Biochemist: We have a 64-residue minibinder against a bacterial c-type cytochrome.

The target sequence is: MHETRISRPARKTLCLATALIAAAAVSGCTNDSGSPQTANLVSGKKLFVQKCGSCHTLARAGSKGLTGPNLDAAFASARQENWGDDGIQGVVYGQILYPNSNAPMPANLVTGRDASNVAAYVATVASKPGKDTGLLATAVAPAGGGKPAVEKNGVLSIEADPNGQLLYVQTKATASPGPVELQMPNLSGVDHNVVIEGTPIKTAVIKKGVAKAKGTLKAGSFVYYCSVPGHRQAGMVGKLTVR

The starting binder is: MKITKFDFFIAKQRLKFNLGLEFNDEELTEAALHVLKEMKKLGSRVIKVYVSDNPKDDVIIKLP

Modelled complex:
């Protein structure tokens, strides 16, 4: 891989050096010979929600992740300056392939055509008002619409959203007083747990599998939530009624 | 190798996102123009950009 160096700013003086004015006016209108203009935006949205949305807010994707940059904020100036989707797609694609090792963004979250599809979807929707329409509107099943969880045979099962959204499938639950095994099935690949607030009952954090915790419930109303930073704030919370 | 206004935008934004507030807008513009000049000279659509002796500060620029 070819290399070059840029100097870290000395800082202390605003440099008004105009030395590089002449290089930006180069000829040529083509920036690729195989543009991904036919990217699968539905696949891009699904993968974004599953792999990226736990860290990145992107309003039209319905994602609320807070550990990475808000992508609607990140491209607001690019929209104001009319750079369009192609420029934003190139930026996103490069960030997916070559995340800076100082940032907590992992490499290889998506690769190849999947990376192109995610980049194209982000470029299509980032910093734009409104909602996704057509096939994009239904690409990802709504989260949090599951039937209430009901304790059965001493087991209370509260599922993490299998599509990677920061929500439980069940946002309401009921149980009887007494011994319980709390289970959290998680097929998403995103770190989650369940904590029953006001009790010692807390599952381990897992990315995939079924987390379990045992305890005893008293009659009352309880909040359950995901203790992974930012997930409760994103709405990963529910209500347990013990009666 | 042809360099477009979109290539400039991509290079500048990638540097901005990975260098944070360390560089102001004029410094990012100057850095992006330098990087594009070197990429054109080398005939390469991908380059590693060193900012310091710490490899964690490296930025890889890929143009479409």
């Amino acid at each position: 891989m070819h290399e070059t160096r840029i100097s870290r700013p000395a800082r202390k003086t605003l440099c008004l050096a105009t030395a590089l004015i002449a290089a930006a006016a180069v000829s040529g209108c083509t920036n690729d010979s195989g543009s991904p203009q036919t990217a699968n935006l539905v696949s891009g949205k699904k993968l974004f929600v599953q792999k990226c949305g736990s860290c990145h807010t992107l309003a039209r994707a319905g994602s609320k992740g807070l550990t990475g940059p808000n992508l609607d904020a990140a491209f607001a100036s690019a929209r104001q300056e009319n750079w369009g989707d192609d420029g934003i797609q190139g930026v996103v694609y490069g960030q997916i392939l070559y995340p800076n090792s100082n940032a907590p963004m992992p490499a290889n979250l998506v690769t190849g055509r999947d990376a192109s599809n995610v980049a194209a979807y982000v470029a299509t929707v980032a910093s734009k008002p409104g909602k996704d329409t057509g096939l994009l509107a239904t690409a990802v099943a709504p989260a949090g619409g599951g039937k209430p969880a009901v304790e059965k045979n001493g087991v209370l099962s509260i599922e993490a959203d299998p599509n990677g959204q920061l929500l439980y499938v069940q946002t309401k639950a009921t149980a009887s007083p007494g011994p319980v095994e709390l289970q959290m099935p998680n097929l998403s690949g995103v770190d989650h747990n369940v904590v029953i607030e006001g009790t010692p009952i807390k599952t381990a954090v897992i990315k995939k599998g079924v987390a379990k915790a045992k305890g005893t419930l008293k009659a009352g109303s309880f909040v359950y939530y995901c203790s992974v930073p930012g997930h409760r704030q994103a709405g990963m919370v529910g209500k347990l009624t013990v009666r | 190798m042809k360099i477009t206004k979109f290539d400039f935008f991509i290079a500048k934004q990638r540097l901005k996102f990975n260098l944070g507030l360390e560089f102001n807008d004029e410094e990012l513009t100057e850095a992006a123009l330098h990087v594009l000049k070197e990429m054109k000279k080398l005939g390469s659509r991908v380059i590693k950009v060193y900012v310091s002796d710490n490899p964690k500060d490296d930025v890889i620029i890929k143009l479409p």

How does it sit on the target?

Structural biologist: The structures and binding effects are all predictions, not measurements, and may be mistaken. The binder's first helix lies across a mostly helical patch running from target A74 to N100. Its first strand pairs with the target's N-terminal segment through backbone hydrogen bonds, from binder K48 and Y50 to target H2, T4 and I6. The second helix flanks that segment, and the second strand reaches target Y93, L97 and Y98.

Biochemist: What happens with K5E and F17N together?

Structural biologist: Predicted binding is weaker than for the starting design. In the first helix, K5 rests against target W83, and F17 against target A74, F75 and V91. The mutant cannot be placed reliably, so its contacts are unknown. A small polar amide seems a poor replacement for a ring on that nonpolar patch, but the charge reversal could also contribute.

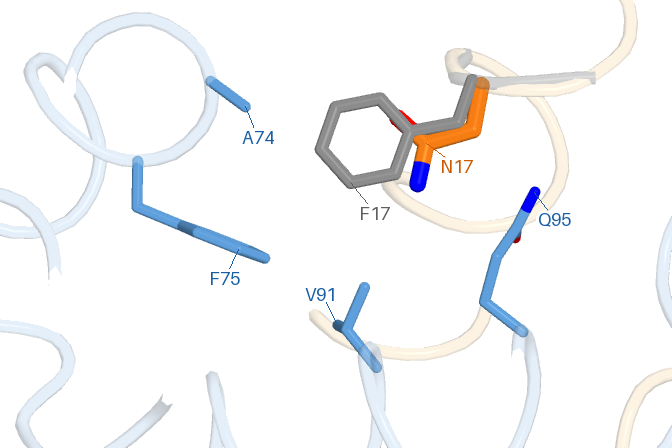
F17N is laid onto the earlier pose, with the old side chain gray, the new one orange, and target A74, F75, V91 and Q95 blue. Dashes in these pictures mark polar contacts in a single prediction; the text follows the consensus of the predictions, so the two can differ.

Biochemist: And K56S with I60T?

Structural biologist: That mutant ranks worse. Binder K56, in a loop, touches target N102 and hydrogen-bonds to it through the backbone, while I60 in the second strand meets target M1 and Y98. Threonine may offer too little hydrophobic surface, though there is no dependable pose and neither substitution is isolated.

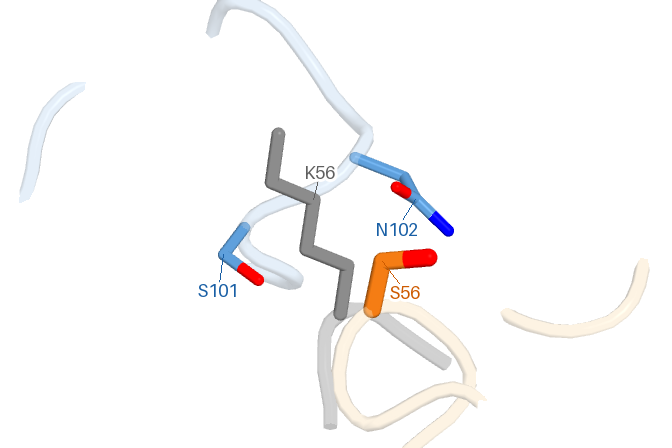
K56S is overlaid on the earlier pose beside target S101 and N102.

Biochemist: What about E22F with K56I?

Structural biologist: Predicted affinity is lower. The binder's loop residue E22 forms a salt bridge with target R8 and a backbone hydrogen bond to target R11. The new arrangement is uncertain, but phenylalanine cannot keep that charge pair. Changing K56 beside target N102 may cost something too.

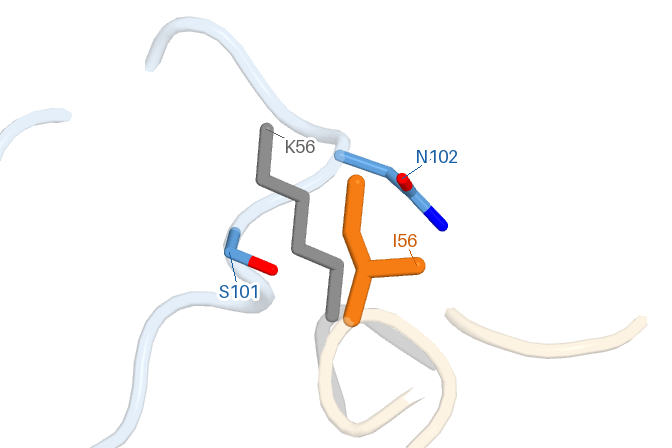
K56I is shown with target S101 and N102.

Biochemist: How does A31G fare?

Structural biologist: It is predicted to diminish binding. A31, in the second helix, sets its methyl group against target I6. Glycine removes that group and tends to loosen helices. Either effect could be responsible, but the mutant has no trustworthy placement to inspect.

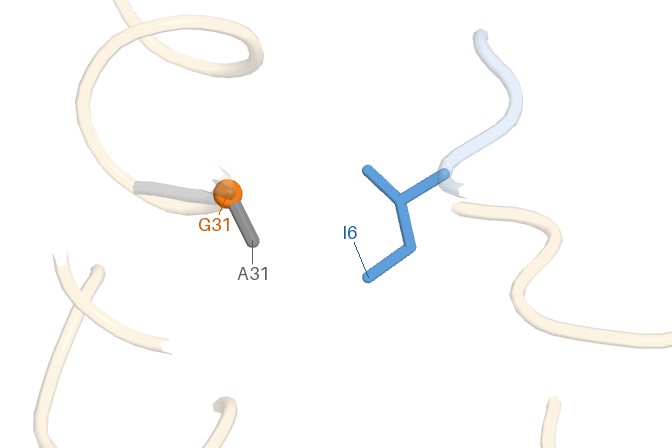
A31G is superimposed on the earlier pose next to target I6.

Biochemist: And H34Y?

Structural biologist: It ranks worse. H34, also in the second helix, hydrogen-bonds to target T4 and the backbone of target R5. Where tyrosine would sit is unresolved, though its larger ring may fit poorly against that strand.

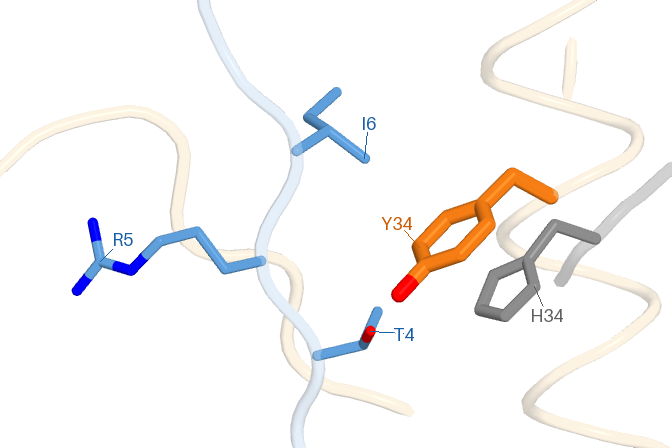
H34Y appears alongside target T4, R5 and I6.

Biochemist: What do N18L and K56N do together?

Structural biologist: Predicted binding is weaker, with no clear docking arrangement. N18 in the first helix hydrogen-bonds to target Q95 and touches target N100, and a leucine side chain cannot make that bond. K56, beside target N102, again changes along with another residue, so its own contribution stays unknown.

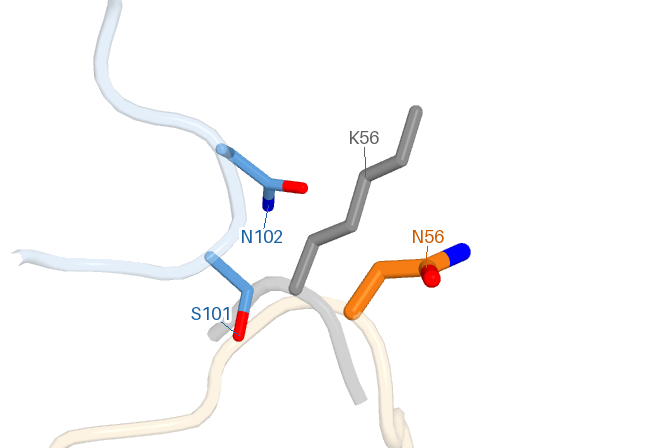
K56N is drawn near target S101 and N102.

Biochemist: What about F6K?

Structural biologist: This mutant ranks better and replaces the starting design as the best design so far. F6 in the first helix lies against target W83, whereas K6 contacts target D86 and forms a salt bridge with it. Pairing with that acid plausibly helps, but the binder also shifts. Among other changes, binder F17 gains contact with target Q95, and binder H34 loses its bond to the backbone of target R5.

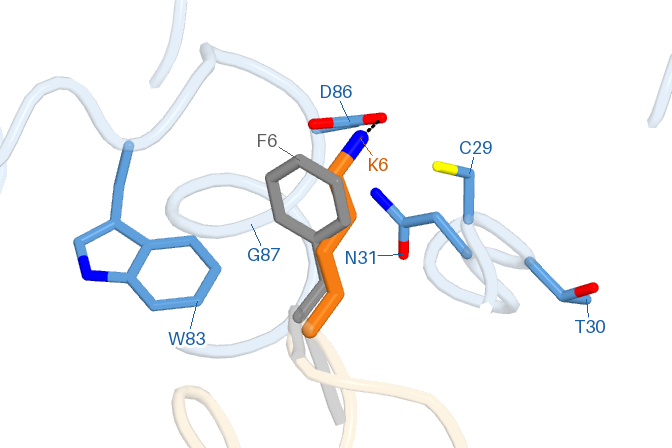
F6K is shown with target residues including W83, D86 and G87.

Biochemist: With K6 carried forward, what do Q13S and F23L do?

Structural biologist: Predicted affinity is much lower. Q13 in the first helix covers target V91, and F23 in the following loop nestles against target I6 and P9. Both substitutions shrink the side chain, so lost packing is a reasonable guess. No reliable pose emerges, and their effects cannot be separated.

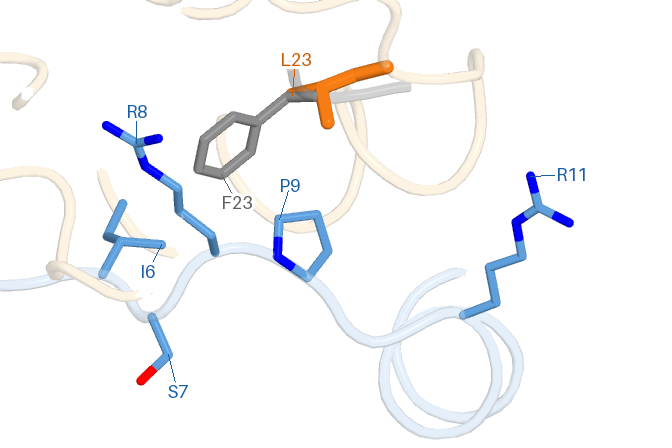
F23L appears with target I6, S7, R8, P9 and R11.

Biochemist: How about R14F?

Structural biologist: It ranks far worse. From the first helix, R14 runs along target V91, G94 and Q95, hydrogen-bonding to Q95 and to the backbones of G94 and Y98. The mutant's contacts are uncertain, but a phenyl ring has no donors for that network.

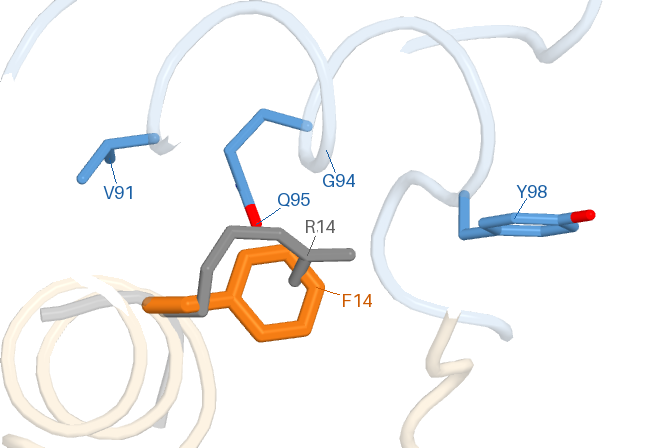
R14F is laid onto the earlier pose among target V91, G94, Q95 and Y98.

Biochemist: And R14K?

Structural biologist: Predicted binding is again far weaker, with no convincing placement. Lysine keeps the positive charge, so charge alone appears insufficient. Together, the two mutants suggest that the site depends on arginine's reach and its flat guanidinium group, which can donate hydrogen bonds to several partners at once.

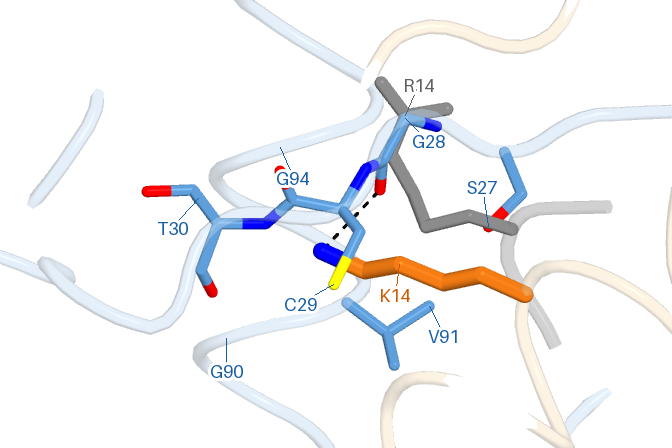
R14K is drawn with target residues including G90, V91 and G94.

Biochemist: What does H34S do?

Structural biologist: It ranks about the same, so histidine stays. In the best design so far, H34 hydrogen-bonds to target T4 and lies against T4 and I6. Serine only grazes T4, while binder N18 gains a bond to the backbone of target N100. Histidine's contacts therefore look dispensable, which makes bulk the likelier problem with tyrosine.

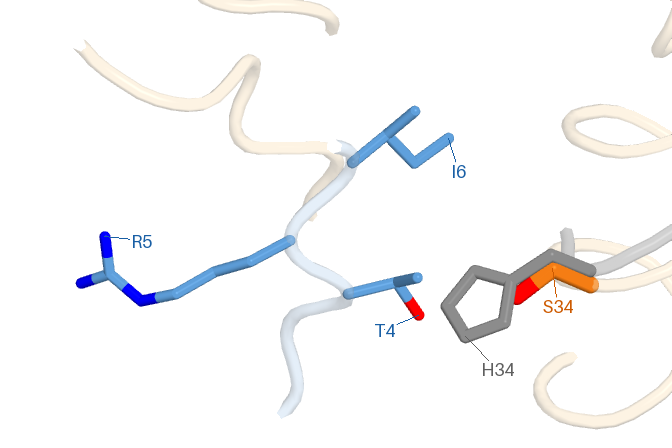
H34S is shown beside target T4, R5 and I6.

Biochemist: And V51L?

Structural biologist: It is predicted to boost binding greatly, and joins F6K in the best design so far. In the F6K mutant, V51 in the first strand makes only a backbone hydrogen bond to target N102. L51 instead presses against target I6, where its longer hydrophobic side chain may fit more snugly. The binder shifts too, restoring the bond from H34 to the backbone of target R5 and the contacts of V46 and I47 with target M1 and H2. Other contacts go, including binder F17 with target Q95, so the gain may reflect the overall seating.

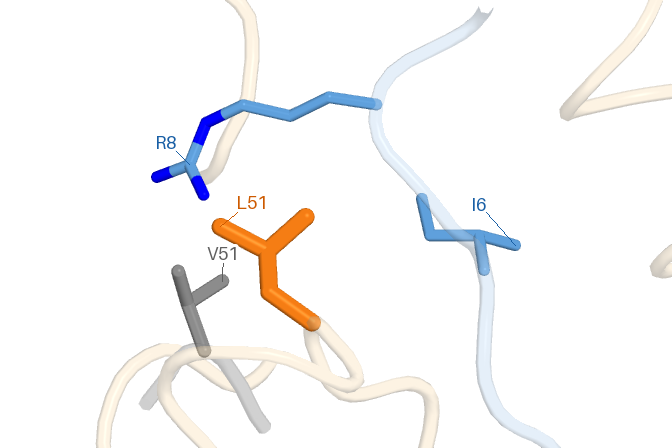
V51L is shown with target I6 and R8, with the old binder laid onto the new pose.

Biochemist: On that background, what about L42V?

Structural biologist: Predicted affinity is essentially unchanged, and leucine is kept. Either residue at this second-helix position touches target H2, so the shorter side chain seems sufficient. Elsewhere, binder D53 picks up contact with target R8.

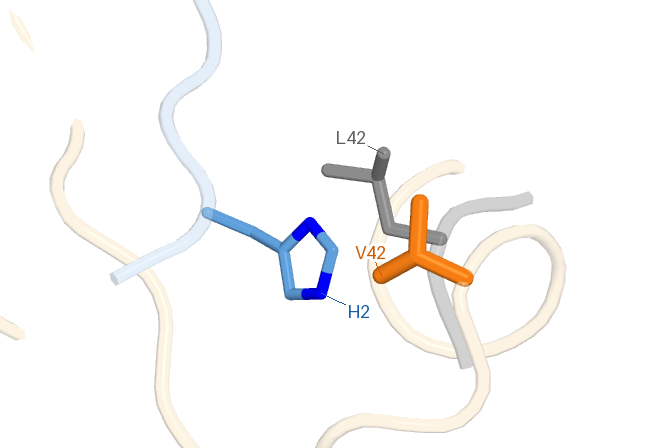
L42V appears next to target H2.

Biochemist: How does E38D compare?

Structural biologist: It ranks about level and is not carried forward. E38 in the second helix leans on target T4, and aspartate keeps that contact while adding a hydrogen bond. Binder D53 again meets target R8. The added bond may bring little because it simply replaces one with water.

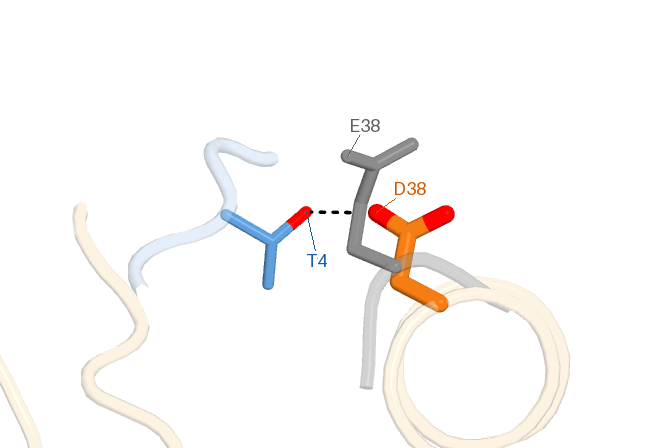
E38D is drawn beside target T4.

Biochemist: What about N54S with K62L?

Structural biologist: Predicted binding is stronger, and both substitutions are kept. The binder's loop residue N54 has no persistent target contact, and serine only brushes target R8. In the second strand, K62 touches target Y98, whereas leucine reaches both Y93 and Y98. A nonpolar side chain plausibly suits those rings, but neither substitution can be credited alone. Binder D53 also gains its contact with target R8, though that accompanies no improvement in the previous two mutants.

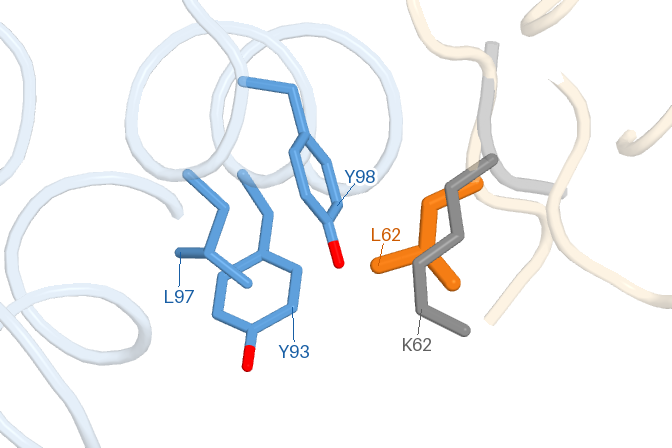
K62L is shown with target Y93, L97 and Y98.

Biochemist: Which design comes out best overall?

Structural biologist: The one carrying F6K, V51L, N54S and K62L. It ranks far better than the start, and its interface is predicted with confidence.

Its sequence is: MKITKKDFFIAKQRLKFNLGLEFNDEELTEAALHVLKEMKKLGSRVIKVYLSDSPKDDVIILLP

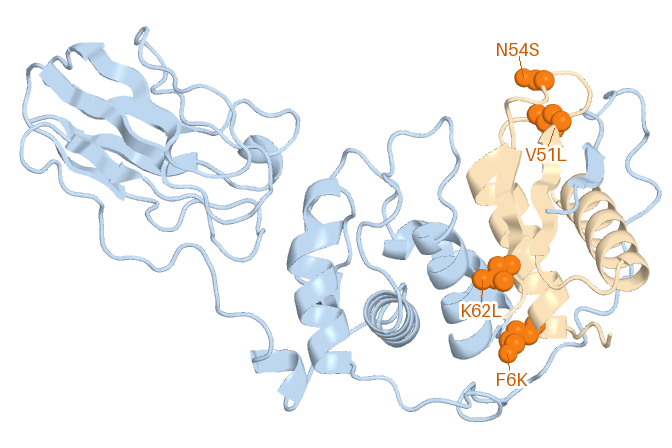
The whole final complex has the target in pale blue and the binder in pale orange, with side chains that differ from the start as orange spheres.

Biochemist: So what does this target want from a binder?

Structural biologist: The predictions favor gripping two surfaces. On the target's helical patch, they favor arginine at binder position 14 for its hydrogen bonds, and lysine at 6 near target D86. Around these, binder F9, I10, Q13 and F17 cover target V91 and its neighbours, and binder N18 bonds to target Q95, although none of them is changed alone.

Along the target's N-terminal segment, the favored design keeps the backbone pairing and surrounds target I6 with nonpolar side chains, notably leucine at binder position 51, with F23 and A31. Binder acids E22, E27, D53 and D57 complement target R8 and R11. Leucine at binder position 62, against the target's tyrosines, is favored in combination with serine at 54.

Binder positions 34, 38 and 42 tolerate the smaller residues tried. The predictions argue against replacing R14, even with lysine, and against glycine at 31 or tyrosine at 34. Less directly, the paired substitutions caution against giving up the binder's rings at 17 and 23 or its acid at 22.